The target is an RNA polymerase sigma factor of the sigma-70 family, from Bacteroidota.

Target sequence: MAIKPLHNDDLALWQTFKKGDKKAFAKIYQLYAKPLLNYGITLKISTNLTVVEDCIQDIFLELWQSKENLSDTDSIKFYLFRSLKNKLMRTVKYDFTKHADEIEENLEALFEASFEGLIIEEENQKEQLERLEKAFGQLSQRQREVINLKYYHQFSNAQIAEMMELNYASVGNLIQKALYALRQSIHFPAHFLLFIFNFFIR

Starting minibinder: MMTKEEKKELIEEILEYLKDYLDDPEVKELFEKRIELILPIEAEQFRSILNIFFSLLRDIEGFEEVAEILEEILEEKFEKIEE

Predicted structure:
């Protein structure tokens, strides 16, 4: 099973945090709060953004409260992402209604972070960005998750398999299906290049 | 390692190779603005960002050849910097 190499800084940071060091805890929060928000919105694009934010706050509260009983980890990011997924799936597992306003708001939140510092001067440019947002929202949840984990968060296929509860061989196939669906949804090469660079390259 | 001017030259070269794919003027402008936002980033992260981008393109039908060329250009630029 191919996994990322052990991060010496992660293990040391994690062990220091477990001993009650508040600076280590603050560092973990600083490193991972924004990545967690990105992942949570990706997982539950139709869910009210404050629900995702509340889940993230709960995770850090629970992390601090249970710090002395936690096992060691070689990947703080993977641990936190798995925790968030589990909490979100329990919180919103029966959301059978699509809320168009919330989907649009969540896509804007994901894309706003991707376009930070970019000045949008013309209405036509704004309309093009909205088209890209809609194309991403039309992917299946599994398709959005797998390409987000692979390219935006740079997890190994082994980590993705564990996160998504898939056979390792299935991860590569799902990635290819997600990329194909995305390419079909964004026909024009210029739009595709903009989407890929803005949305998945961090 | 790599200066901001060298990064800008590389980005301009990347855009030249992608010009035939950037066929919508409004979208081309947005893409140019977005890719230029990585100029202030530290050289190793700048390299990593471009490697991920080109690797993704290499997996996409229609972009395989240009992505391979861009990967070679990126690798060559960083080899010259180390000299």
């Amino acid at each position: 099973m191919a996994i990322k190499p052990l991060h010496n800084d992660d293990l040391a940071l994690w062990q220091t945090f477990k001993k009650g060091d508040k600076k280590a805890f603050a560092k973990i929060y600083q490193l991972y709060a924004k990545p967690l928000l990105n992942y949570g919105i990706t997982l539950k694009i139709s869910t009210n953004l404050t629900v995702v934010e509340d889940c993230i706050q709960d995770i850090f509260l629970e992390l601090w409260q249970s710090k002395e009983n936690l096992s060691d980890t070689d990947s703080i990011k993977f641990y936190l992402f798995r925790s968030l997924k589990n909490k979100l799936m329990r919180t919103v597992k029966y959301d059978f209604t699509k809320h168009a306003d919330e989907i649009e708001e969540n896509l804007e939140a994901l894309f706003e972070a991707s376009f930070e510092g970019l000045i949008i001067e013309e209405e036509n440019q704004k309309e093009q960005l909205e088209r890209l947002e809609k194309a991403f929202g039309q992917l299946s949840q599994r398709q959005r998750e797998v390409i987000n984990l692979k390219y935006y968060h740079q997890f190994s296929n082994a980590q993705i398999a564990e996160m998504m509860e898939l056979n390792y061989a299935s991860v590569g196939n799902l990635i290819q299906k997600a990329l194909y669906a995305l390419r079909q949804s964004i026909h024009f090469p210029a739009h595709f290049l903009l989407f890929i660079f803005n949305f998945f390259i961090r | 390692m790599m200066t901001k001017e060298e990064k800008k030259e590389l980005i301009e070269e990347i855009l030249e190779y992608l010009k035939d794919y950037l066929d919508d003027p409004e979208v081309k402008e947005l893409f140019e603005k977005r890719i230029e936002l990585i100029l202030p980033i530290e050289a190793e992260q700048f390299r990593s960002i471009l490697n991920i981008f080109f690797s993704l393109l290499r997996d996409i039908e229609g972009f395989e050849e240009v992505a391979e060329i861009l990967e070679e250009i990126l690798e060559e630029k960083f080899e010259k910097i180390e000299e």

All structures and binding outcomes here are computed predictions, not measurements.

Each round mutates the template, the best binder so far. Is the target predicted to be bound less tightly with isoleucine in place of Glu26 and aspartate in place of Lys33? Glu26 hydrogen-bonds to target Asn124 near the like-charged Glu122, while Lys33 rests against target Leu118 and hydrogen-bonds to the Ile119 backbone.

Result: Yes, predicted binding is far weaker, and no reliable bound structure emerges. Losing the hydrogen bonds may outweigh any relief from charge repulsion.

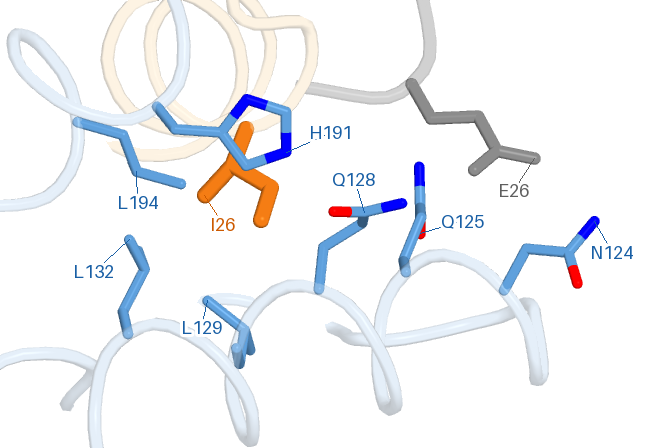
Isoleucine in place of Glu26, overlaid near target Asn124 and Gln125, with the old side chain gray, the new one orange and target residues blue. The close-ups each come from a single predicted structure, whose polar contacts are dashed; the text goes by what most predictions agree on, which may be fewer bonds.

Can you estimate whether phenylalanine in place of Leu57 improves, impairs or maintains binding? This leucine, on the binder's third helix, lies against target Leu193.

Result: It likely impairs binding severely, and the binder cannot be placed with confidence. Both side chains are hydrophobic, so the ring's size or shape is the probable obstacle.

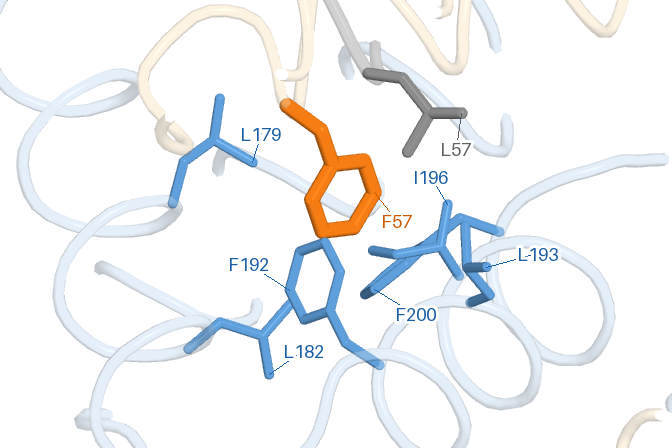
Phenylalanine in place of Leu57, overlaid near target Phe192 and Leu193.

Is it true that glycine in place of Ile52 would leave predicted binding unaffected? The isoleucine, also on the third helix, contacts target Gln154 and Ile201.

Result: No, predicted binding rises, and Gly52 enters the template. Glycine only grazes the target, but binder Ile49 now meets target Phe200, and binder Arg34 reaches target Leu118 and Leu194. Removing bulk may let other side chains settle closer.

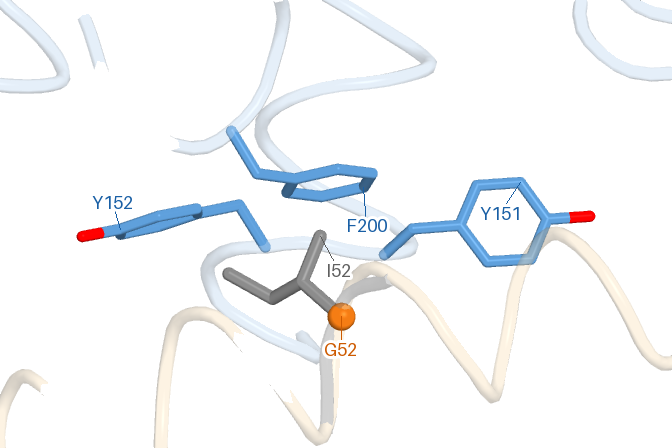
Glycine in place of Ile52, with target Tyr151, Tyr152 and Phe200.

Would you judge that lysine in place of Arg47 makes a better or a worse binder? This third-helix arginine only brushes target Ile3.

Result: Neither; predicted binding stays comparable, and the template keeps arginine. Lysine finds no lasting contact, which suggests that a swap preserving charge matters little at this fringe.

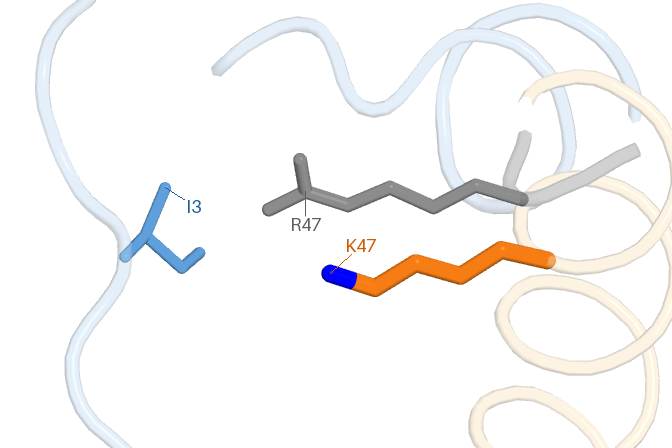
Lysine in place of Arg47, with target Ile3.

Is the target expected to be held less tightly with isoleucine in place of Phe53 and methionine in place of Ile60? Phe53, on the third helix, meets target Leu193, Ile196, Phe197 and Phe200. Ile60, in the following loop, meets target Leu179, Arg183 and Phe192.

Result: No, the modelled hold is tighter, and both mutations are kept. Ile53 retains the ring's partners except Leu193, which binder Tyr21 picks up, while Met60 adds target Leu182. Flexible methionine may follow this hydrophobic surface better, though the round cannot separate the two mutations.

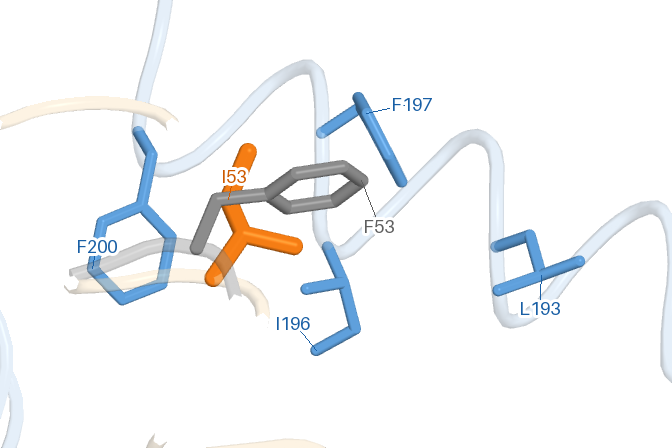
Isoleucine in place of Phe53, with target Leu193, Ile196, Phe197 and Phe200.

Do you expect alanine in place of Tyr21 and glycine in place of Ser48 to improve, impair or maintain binding? Tyr21, on the first helix, leans on target Pro189 and Leu193 and shares a backbone hydrogen bond with Ala190. Ser48, on the third, skims target Tyr152.

Result: They likely impair it greatly. Ala21 hardly reaches target Ala190, the binder shifts, and its Leu22 loses target Leu193. The missing ring may loosen this edge, and glycine may destabilize its helix.

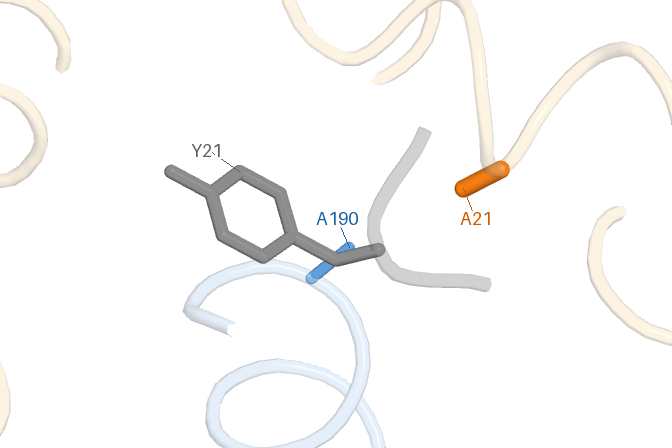
Alanine in place of Tyr21, with target Ala190.

Would computed binding be unaffected by tyrosine in place of Phe31, histidine in place of Leu50 and glycine in place of Asp59? Phe31, on the second helix, sits against target Leu193, Leu194 and Phe197. On the third, Leu50 grazes target Phe197, and Asp59 hydrogen-bonds to target Tyr151.

Result: No, predicted binding drops sharply, leaving no dependable model of the complex. Polar groups probably suit this oily patch poorly, and glycine cannot supply aspartate's side-chain hydrogen bond.

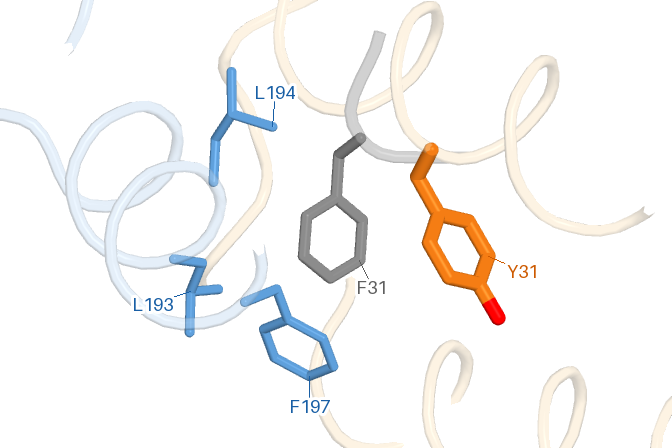
Tyrosine in place of Phe31, overlaid near target Leu193, Leu194 and Phe197.

Is the binder better or worse with tyrosine in place of Arg34, leucine in place of Ile41 and isoleucine in place of Gly52? Arg34, on the second helix, hydrogen-bonds to target Asn198 and lies along Leu129 and Leu194. The binder's loop residue Ile41 meets target Ile119, and its Gly52 skims target Tyr151, Tyr152 and Phe200.

Result: A much worse binder is predicted, with no convincing placement. Restoring Ile52 plausibly undoes the earlier gain, but the starting design accommodates that residue, so the accompanying changes probably matter too.

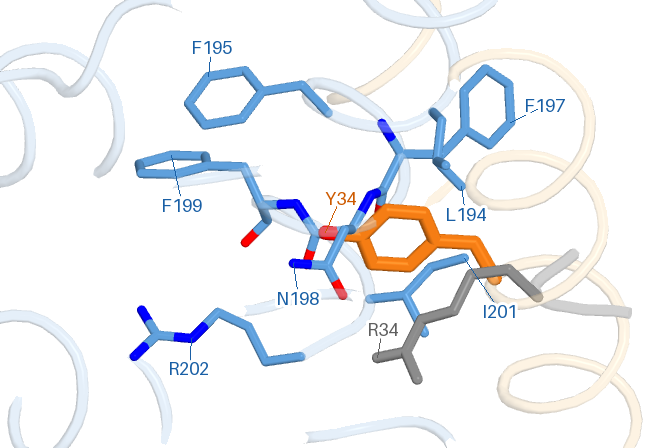
Tyrosine in place of Arg34, overlaid near target Leu194, Phe197 and Asn198.

Will predicted binding loosen with isoleucine in place of Leu57, leucine in place of Met60 and arginine in place of Glu75? Leu57 contacts target Phe192 and Leu193, and Met60 spans target Leu179, Leu182, Arg183 and Phe192. Glu75, on the fourth helix, has no stable target partner.

Result: Yes, modelled binding is far looser. Ile57 keeps only a faint touch on target Leu193, and Leu60 loses target Leu182 and Arg183. Altered branching and reach seem to spoil the fit, although the charge reversal may contribute.

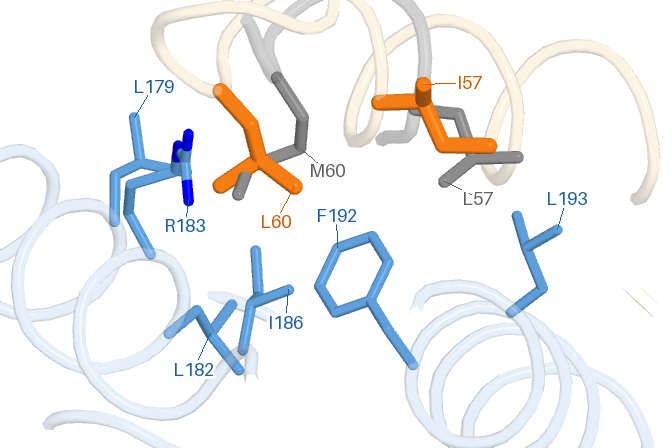
Leucine in place of Met60 and isoleucine in place of Leu57, with target Leu182, Arg183, Phe192 and Leu193.

Can you estimate the effect of histidine in place of Val27, leucine in place of Arg34 and tyrosine in place of Leu56? Val27, on the second helix, nestles against target Ala190, His191 and Leu194, and Arg34 bonds to target Asn198. Leu56, on the third, contacts target Tyr151, Leu182, Ile196 and Phe200.

Result: They likely impair binding badly, and no trustworthy complex is found. Leucine cannot make arginine's hydrogen bond, and the other two mutations may bury polar groups without partners.

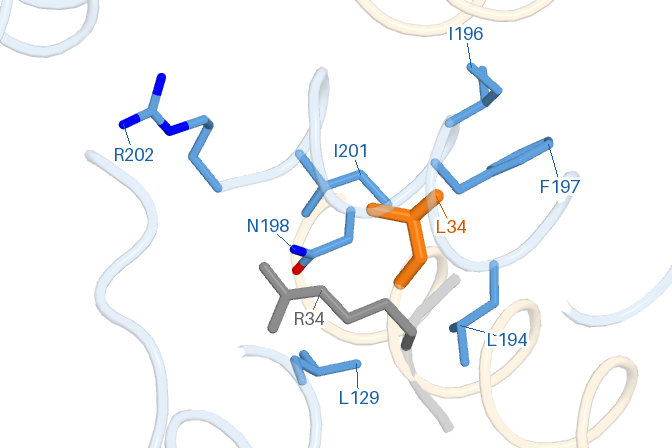
Leucine in place of Arg34, overlaid near target Leu129, Leu194 and Asn198.

Is it true that isoleucine in place of Val27, lysine in place of Arg34 and phenylalanine in place of Leu56 would leave predicted binding unchanged? The same contacts are at stake, around target Ala190, Asn198 and Tyr151 respectively.

Result: No, computed binding rises, and all three join the template. The binder shifts, its Ile27 adds target Gln125, and its Lys34 keeps the bond to target Asn198 while adding one to the Ile201 backbone. Binder Phe56 gains target Leu179 and Phe192. Compared with the previous round, this suggests that these sites, taken together, accept new shapes when their chemistry is preserved.

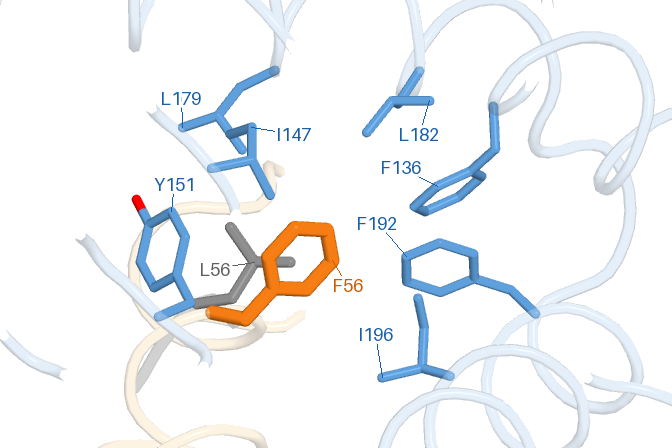
Phenylalanine in place of Leu56, with target Tyr151, Leu179, Leu182, Phe192 and Ile196.

Could you assess whether serine in place of Leu37, methionine in place of Ile38 and lysine in place of Ile41 make a better or a worse binder? On the second helix, Leu37 grazes target Ile201 and Ile38 rests against it. Binder Ile41 now has no consistent target contact.

Result: A better binder, by prediction, and it becomes the template. Met38 holds on to target Ile201, which binder Ile49 now also meets, while Ser37 and Lys41 only skim the target. Polar residues may suit these peripheral sites, but the contacts explain little of the gain.

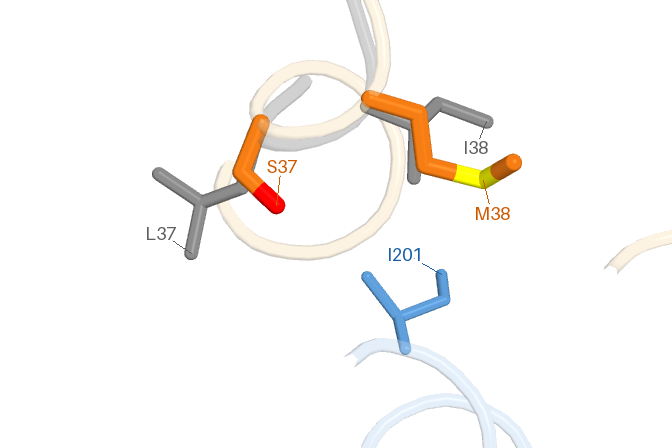
Methionine in place of Ile38 and serine in place of Leu37, with target Ile201.

Is the target expected to be bound less tightly with alanine in place of Asn51 and aspartate in place of Glu75? Asn51, on the third helix, lightly touches target Gln154, and Glu75 still lacks a target partner.

Result: Yes, computed binding is far weaker. Neither new residue engages the target any further. Elsewhere, binder Leu22 loses target Leu193 while binder Met60 regains target Leu182, among other mixed changes that do not explain so large a drop.

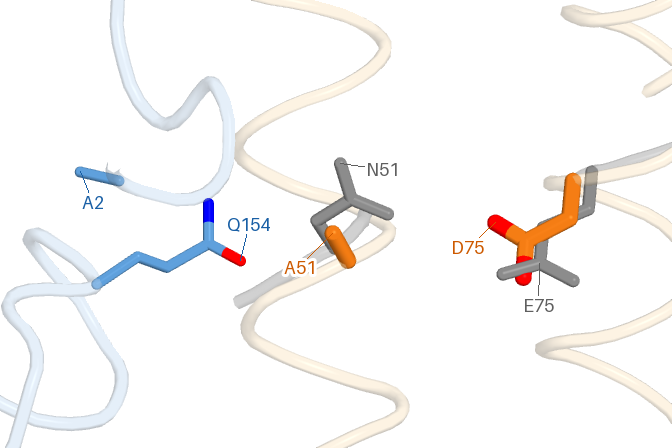
Aspartate in place of Glu75 and alanine in place of Asn51, with target Ala2 and Gln154.

Do asparagine in place of Thr3, alanine in place of Tyr21 and lysine in place of Glu68 improve, impair or maintain predicted binding? Tyr21 now only brushes target Pro189, Ala190 and Leu193. Thr3, in a loop, and Glu68, on the fourth helix, make no lasting target contact.

Result: They likely impair it heavily, and the binder's position becomes uncertain. Such sparse contacts offer no explanation, so these residues may instead support the binder's own fold.

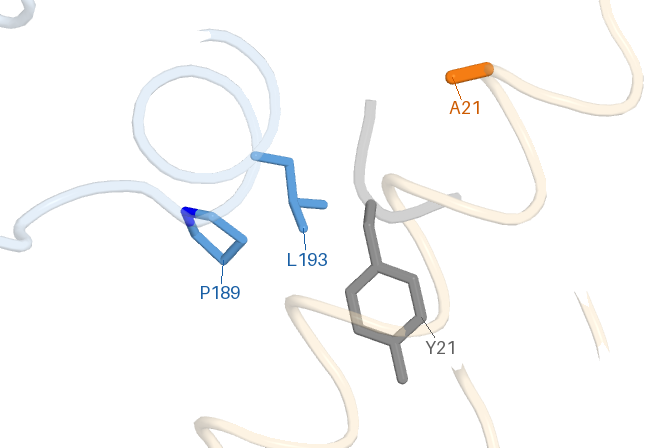
Alanine in place of Tyr21, overlaid near target Pro189 and Leu193.

Would methionine in place of Ile35 leave modelled binding unaffected? This second-helix isoleucine presses against target Phe197.

Result: No, predicted binding falls steeply, with no credible bound arrangement. Since this is the only mutation, the site appears to need isoleucine's compact, branched shape as well as its hydrophobicity.

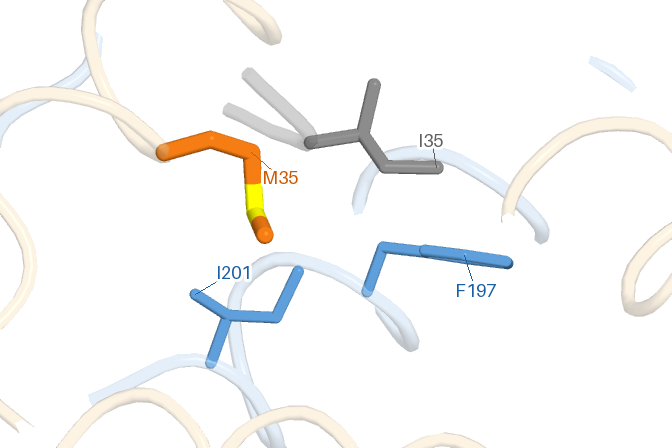
Methionine in place of Ile35, overlaid near target Phe197 and Ile201.

Do we get a better or a worse binder with lysine in place of Tyr21, leucine in place of Glu42 and methionine in place of Glu61? Tyr21 still skims the patch around target Pro189. In the binder's loops, Glu42 grazes target Gln30, and Glu61 lies against target Arg183, hydrogen-bonding to it through its own backbone.

Result: A far worse binder is expected, and the complex cannot be modelled reliably. Removing a negative charge beside target Arg183 may hurt. Every round that replaces Tyr21 also fares badly, although none changes it alone.

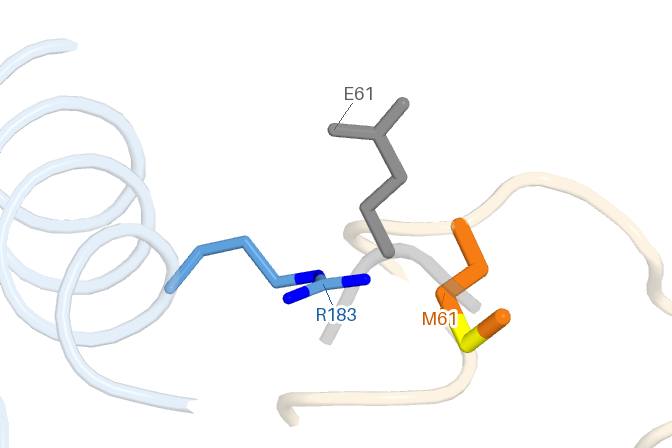
Methionine in place of Glu61, overlaid near target Arg183.

The best design is therefore the template from round twelve, predicted to bind far better than the start. It carries Ile27, Lys34, Ser37, Met38, Lys41, Gly52, Ile53, Phe56 and Met60.

Final sequence: MMTKEEKKELIEEILEYLKDYLDDPEIKELFEKKIESMLPKEAEQFRSILNGIFSFLRDMEGFEEVAEILEEILEEKFEKIEE

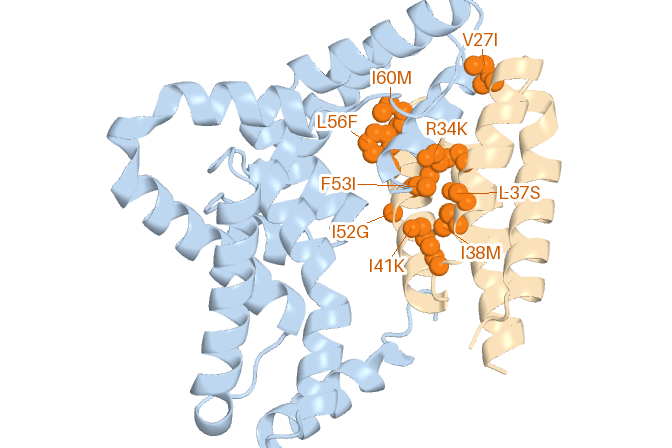
The whole final complex, with the target pale blue, the binder pale orange and side chains that differ from the start as orange spheres.

What, then, does this target want? The predictions favor closely fitted hydrophobic side chains against its helical surface from Pro189 to Phe200 and the adjoining Ile201. The binder supplies Leu22, Ile27, Phe31, Ile35, Met38, Ile49, Ile53, Leu57 and Phe63, while aromatic Phe56 and flexible Met60 extend the coverage to target Leu179. Around this core, the predictions favor glycine at binder position 52 and hydrogen bonds from binder Lys34, Ser48, Asp59 and Glu61 to target Asn198, Gln154, Tyr151 and Arg183 respectively.

The clearest things to avoid in the binder are phenylalanine at 57 and methionine at 35, each predicted to be unfavorable alone. Less directly, the combined mutations argue against putting polar groups into the core, removing the surrounding hydrogen bonds or replacing Tyr21.